Interviewer: The target is ribosome silencing factor from Vampirovibrio: MTQTPQNTMSAFELAVLAANLAEAKKASETLVLDTGKVSYLADYFVICTGDSPAQIRTIADEIDKAFRKHGQVRIGSELDKTYRWCLLDYGDVVIHVMHRNEREFYQLENFWSHANVVAPEKWLNRSLPEAS

The starting binder is this nanobody: QVKLQESGGGLVQPGGSLRLSCASSVPVSSINVMGWYRQAPGKQRELVAGIVLRRSIVYADSVKGRFTISRDDAKNTVFLQMNSLTTEDTAVYYCNAKDSPNDEFKEYWGQGTQVTVSS

A model of the two together, with the target as the first chain:
Amino acid sequence: MTQTPQNTMSAFELAVLAANLAEAKKASETLVLDTGKVSYLADYFVICTGDSPAQIRTIADEIDKAFRKHGQVRIGSELDKTYRWCLLDYGDVVIHVMHRNEREFYQLENFWSHANVVAPEKWLNRSLPEAS
Amino acid sequence: QVKLQESGGGLVQPGGSLRLSCASSVPVSSINVMGWYRQAPGKQRELVAGIVLRRSIVYADSVKGRFTISRDDAKNTVFLQMNSLTTEDTAVYYCNAKDSPNDEFKEYWGQGTQVTVSS
């Protein structure tokens, strides 16, 4: 019978995985934010942009599927039925997949203006551990 | 239309505490982004704290560790607990809600509540 997945990745590596999966599904304006350690905040936020509900759903589903393979249990999500803004909460990593119009209106990245932006060079080409 | 009403402001000594409330005319659980902003005389309005999609919380660096945002869905109210106040916290505090029901983007502001930190 199948073995229970084990977490083999740090919060940073999980954020990198999410960002690369979003890029593989043609997301744009992908940001990885290091929010620093605060007791009620995630360690990393990933924000990315899609241009249709179908693309946004695909990005969210691929991220969740990959995270489950790495032993991550989603502790919350917020999905409206229109798939214009999907939030996936895994505790240490929170992912926002937003339609371009919502991205522009809410400007969520401005809420974390003091967070460290992880440069694309540090995540776009990074090799990650394989799922066990 | 969403109506927001702030309360709980007032005069307080440095080191003191206040709790602000923002009552909403609709369920706060149905609003995508709620937050507190403040504006001191001669300054631009700035974000103090926010709650995004009921889960993600953000604070301005100047208030981290001293202020706590929360909400009570049963009371349709968002709170801002302000501890260890200093004179630099003196401002009008505004409640804000942003929502994007299908085809419309809406932003709402309360009327504001004055917080004055003074000896």

How does it sit on the target?

Designer: The complexes are computer models, so every structure and binding outcome is predicted rather than measured. Numbering runs sequentially along each chain, not by an antibody scheme.

The binder covers an aromatic surface. Its CDR1 residues N32 and V33 meet target W85 and Y106. In CDR2, V52, L53 and V58 cover target W85, L87, L108, F111 and W112, while R55 forms a salt bridge with target D89. CDR3 lies against the helix bearing target F105 and Y106.

Interviewer: What happens with binder substitutions V52S and S100W?

Designer: They are predicted to weaken binding greatly. Binder V52 rests against target W85, L108 and F111, and S100 hydrogen-bonds to target Y106. The candidate has no reliable placement, so lost hydrophobic contact and crowding by tryptophan are only possible explanations.

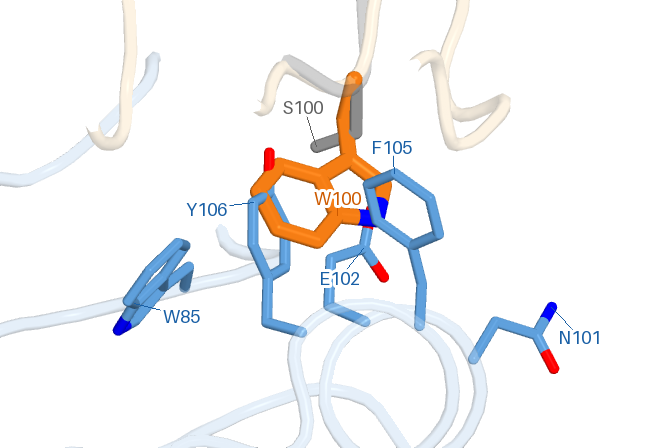
S100W is overlaid on the earlier pose, with the old side chain gray, the new one orange, and target residues including F105 and Y106 blue. The close-ups each come from a single predicted structure, whose polar contacts are dashed; only those that persist from model to model count as bonds in the text.

Interviewer: And I57V with F105G?

Designer: This pair is predicted to weaken binding. Valine keeps position 57 against target L41, but glycine removes the ring that lies on target N101, E102 and F105. Binder S100 also loses a hydrogen bond to target Y106, suggesting a looser CDR3.

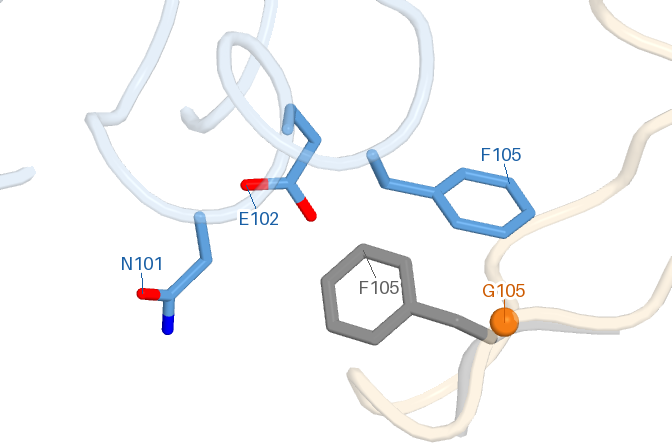
Binder F105G is shown with target N101, E102 and F105.

Interviewer: How about L53V and E107D?

Designer: Predicted binding is essentially unchanged. Valine still meets target W85 and L87 but no longer E78, and binder R55 loses its hydrogen bond to the target I75 backbone. Binder D107 makes fuller contact with target F105, perhaps compensating. The starting design remains the running best.

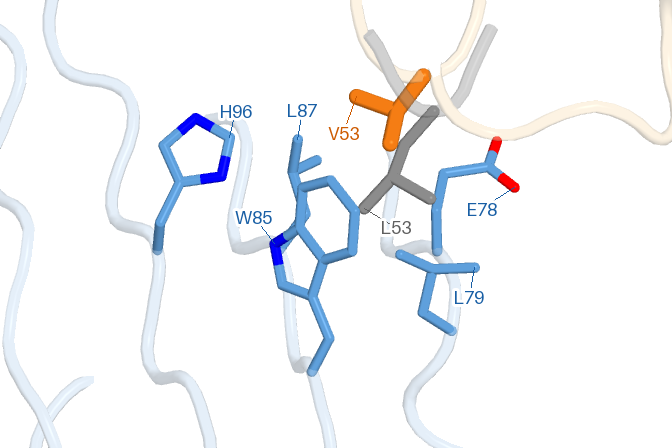
L53V is shown with target E78, W85 and L87.

Interviewer: What do V58K and S100L do?

Designer: Together they are predicted to weaken binding sharply. Binder V58 lies on target F111 and W112, where a charge may be unwelcome, and leucine lacks the hydroxyl that S100 offers target Y106. Both are inferences, since the candidate's position is uncertain.

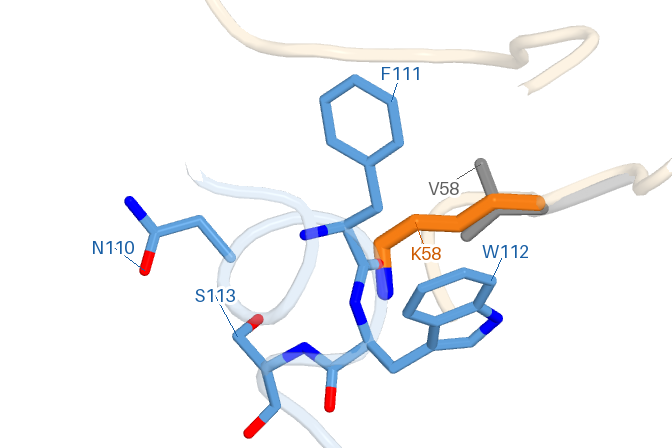
V58K is overlaid on the earlier pose beside target F111 and W112.

Interviewer: And L53E with E107K?

Designer: These are predicted to weaken binding greatly, with no dependable pose. Binder L53 contacts target E78, W85 and L87, so glutamate could bring both repulsion and poorer hydrophobic contact. Binder E107 only grazes target F105, though reversing its charge may also matter.

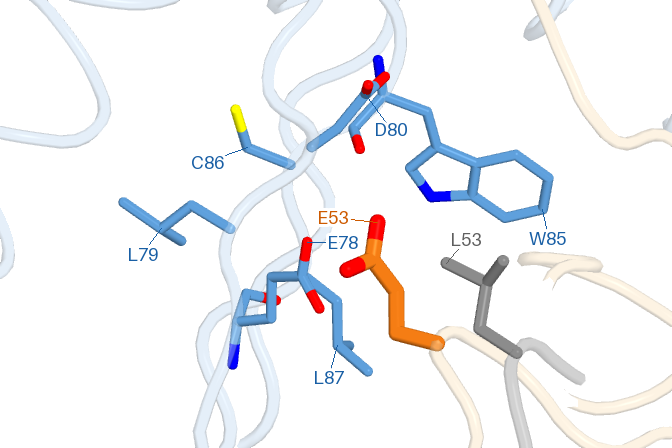
L53E is shown with target E78, D80, W85 and L87.

Interviewer: What about L53G and V58I?

Designer: Binding is predicted to stay about level, so neither is kept. Glycine gives up target W85 and L87, while isoleucine retains target F111 and W112. Binder V33 and V52 lose some packing, and R55 and E107 gain some. The contacts don't clearly explain why losing leucine costs so little.

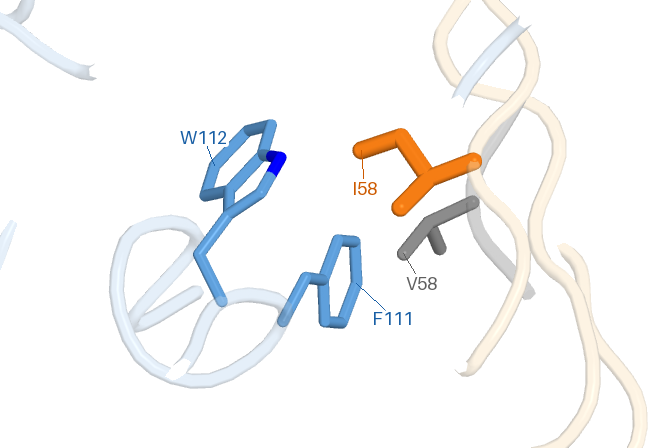
V58I is shown with target F111 and W112.

Interviewer: How does the candidate with R55L and K98Y fare?

Designer: It is predicted to weaken binding. Leucine lies along target G76 to E78 and L87, but cannot reproduce arginine's salt bridge to D89 or hydrogen bond to I75. Tyrosine keeps position 98 on target F105 and Y106, while binder S100 loses its hold on Y106. Either loss could contribute.

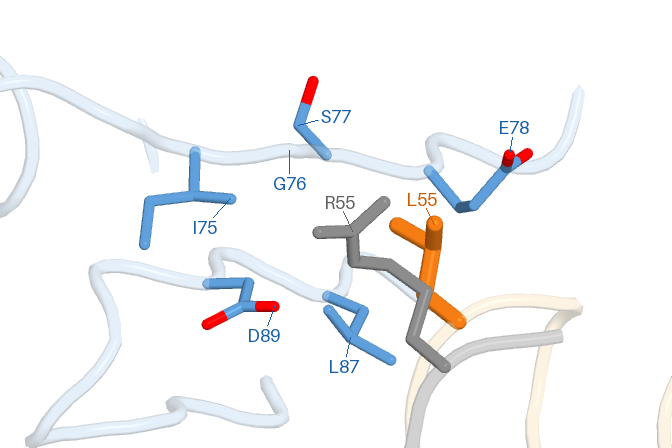
R55L is shown with target I75, E78, L87 and D89.

Interviewer: And S56I with K98M?

Designer: The pair is predicted to strengthen binding greatly, making this candidate the running best. In CDR2, S56 only skims a largely hydrophobic patch, whereas isoleucine settles against target F45, V94 and W112. In CDR3, methionine keeps lysine's contacts with target F105 and Y106 without its charge. Better burial of nonpolar surface is a plausible reason, though the two contributions cannot be separated.

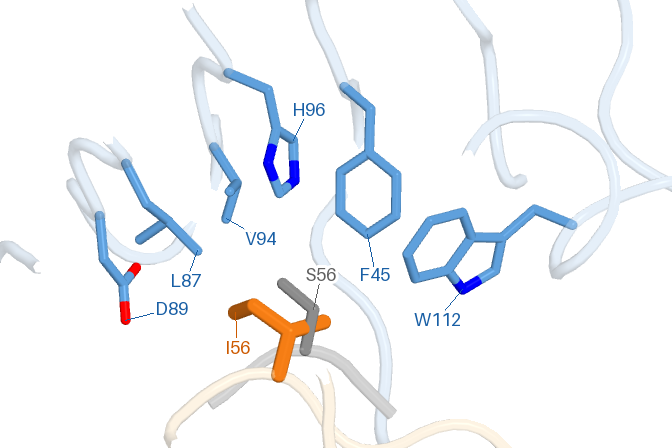
S56I is shown with target F45, L87, V94 and W112.

Interviewer: What comes of N32W and V58M?

Designer: They are predicted to weaken binding substantially. Tryptophan reaches target D80 and R84 as well as W85 and Y106, but sacrifices asparagine's hydrogen bond to Y106. Methionine still meets target F111 and W112, and binder R55 leaves target E78. The added bulk may fit poorly despite touching more.

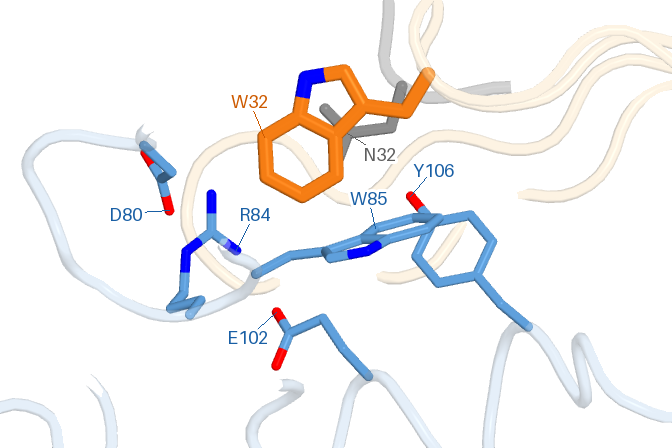
N32W is shown with target D80, R84, W85 and Y106.

Interviewer: How about L53N and V58G?

Designer: This combination is predicted to weaken binding greatly. In the running best, L53 contacts target E78, D80, W85 and L87, and V58 contacts target F111 and W112. The candidate cannot be placed reliably, but removing both hydrophobic side chains at once may be too costly.

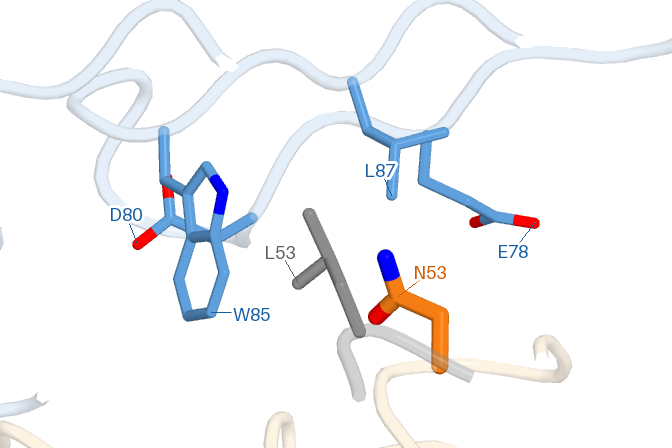
L53N is overlaid on the earlier pose near target E78, D80, W85 and L87.

Interviewer: And N32T with L53E?

Designer: Binding is predicted to weaken sharply, and the pose is again uncertain. Threonine may miss the hydrogen bond between binder N32 and target Y106, while glutamate would sit near acidic target E78 and D80. Both candidates with L53E fare badly, though neither isolates it.

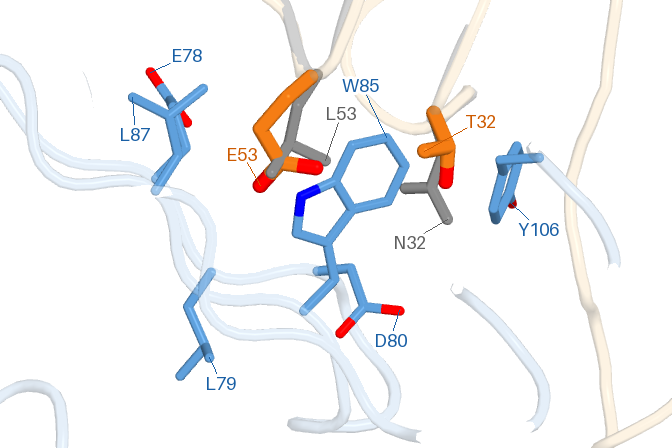
L53E and N32T are overlaid on the earlier pose with target E78, D80, W85 and Y106.

Interviewer: What do S100Y and F105S do in CDR3?

Designer: They are predicted to weaken binding greatly. Binder S100 makes only glancing contact in the running best, and tyrosine gains packing on target N101, E102, F105 and Y106, plus a backbone hydrogen bond to Y106. However, serine at binder 105 retains only target F105, and binder R55 leaves target E78. The new ring apparently cannot replace the old one.

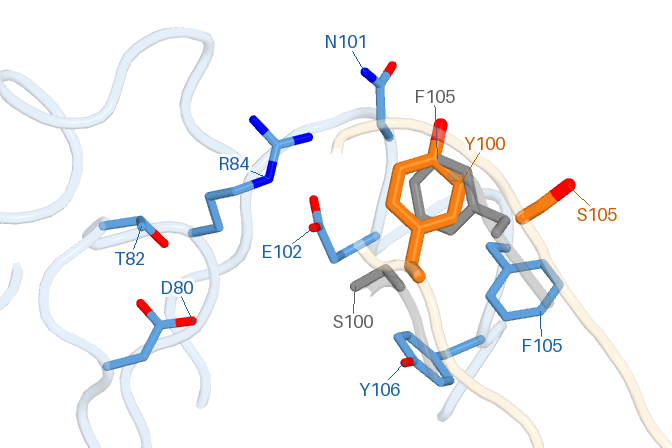
Binder S100Y and F105S are shown with target N101, E102, F105 and Y106.

Interviewer: And D103N with F105V?

Designer: That pair is predicted to weaken binding. Binder D103 forms a salt bridge with target R84, which neutral asparagine exchanges for a hydrogen bond and packing. Valine reaches target F105 but not N101 or E102. Both the charge pairing and the ring's reach may matter.

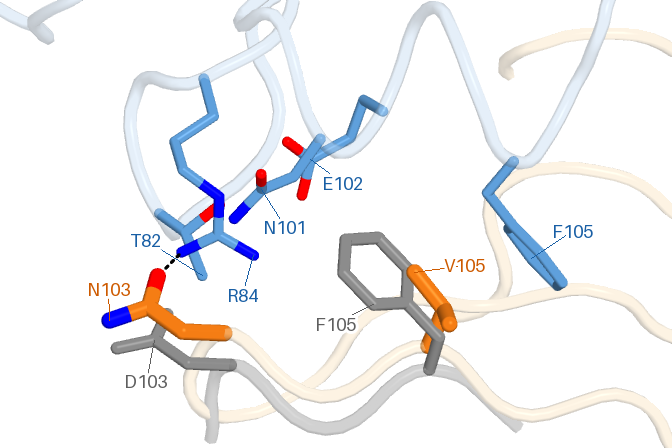
Binder F105V and D103N are shown with target R84, N101, E102 and F105.

Interviewer: What about V33I and K106Y?

Designer: These are predicted to strengthen binding, and both join the running best. Like valine, isoleucine sits among target W85, Y106 and F111, while binder position 106 only brushes target F105 before and after. An extra methyl group might fill the aromatic corner better, but the unchanged contacts leave the cause open.

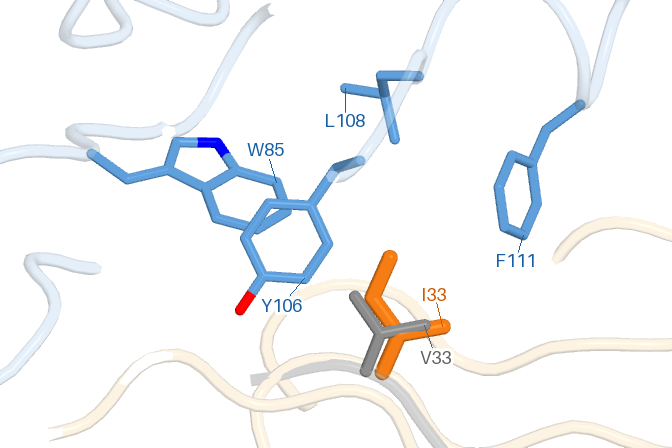
V33I is shown with target W85, Y106, L108 and F111.

Interviewer: How do I57L and V58A fare?

Designer: Binding is predicted to strengthen, so both are carried forward. Binder I57 scarcely reaches target Y40 and L41, whereas L57 rests on Y40 and its backbone hydrogen-bonds to target W112. Alanine retains target F111 and W112. Binder V52 gains target W112, and R55 trades target E78 for L87, suggesting that CDR2 settles differently.

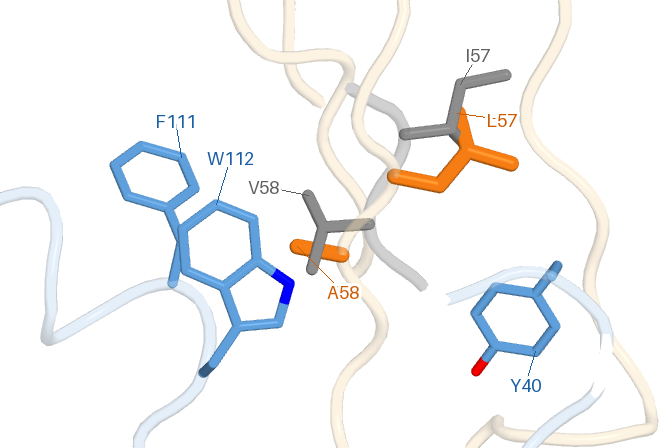
V58A and I57L are shown with target Y40, F111 and W112.

Interviewer: And V52A with L53M?

Designer: They are predicted to weaken binding greatly. Alanine keeps target W85 but loses L108 and W112, and methionine keeps target W85 and L87 but loses E78. Binder I56 also comes away from target F45 and W112. Despite new contacts from binder R55 and L57, the loop seems less well seated.

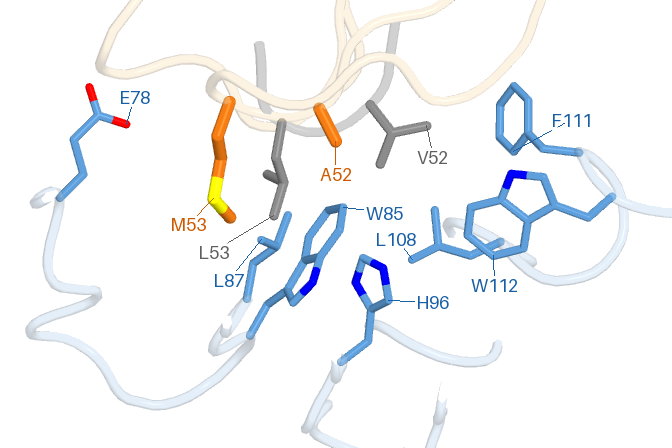
V52A and L53M are shown with target W85, L87, L108 and W112.

Interviewer: What happens with I56V and M98Q?

Designer: These substitutions are predicted to weaken binding sharply. Binder I56 contacts target F45, L87, V94 and W112, but valine merely grazes L41. Binder M98 lies on target F105 and Y106, but glutamine hardly reaches Y106. Binder V52 and A58 lose contacts too, although L57 gains some. The shorter side chain and the more polar one may each undermine the hydrophobic fit.

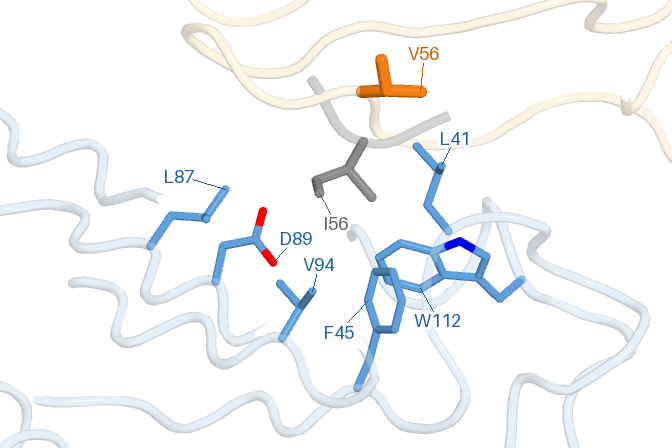
I56V is shown with target L41, F45, L87, V94 and W112.

Interviewer: Which design comes out best overall?

Designer: The one carrying V33I, S56I, I57L, V58A, K98M and K106Y, which together are predicted to strengthen binding greatly over the start, with a confidently modelled interface. Its sequence is: QVKLQESGGGLVQPGGSLRLSCASSVPVSSINIMGWYRQAPGKQRELVAGIVLRRILAYADSVKGRFTISRDDAKNTVFLQMNSLTTEDTAVYYCNAMDSPNDEFYEYWGQGTQVTVSS

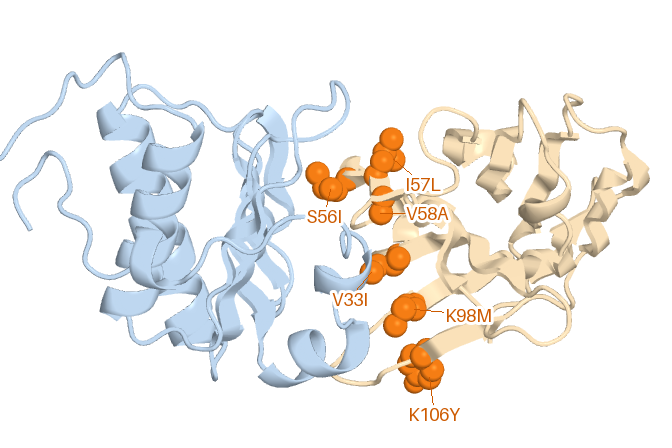
The final complex shows the target in pale blue and the binder in pale orange, with side chains that differ from the start as orange spheres.

Interviewer: So what does this target want from a binder?

Designer: The predictions favor a close-fitting hydrophobic core, although paired substitutions make each position's preference an inference. Binder I33 and V52 supply branched aliphatic side chains around target W85, and I56 covers target F45, L87, V94 and W112. Binder L57 meets target Y40, with a small alanine beside it on target F111 and W112. In CDR3, nonpolar M98 and aromatic F105 cover the target helix.

Around that core, the models favor matched polar partners: binder R54, R55 and D103 form salt bridges with target E78, D89 and R84 respectively, while binder N32 and S100 hydrogen-bond to target Y106.

Binder position 53 tolerates smaller residues in some combinations, but the predictions argue against an acid there. They also discourage shrinking binder 52, 56 or 105, placing bulky residues at 32 or 100, putting lysine at 58, and removing the charges at 55 and 103.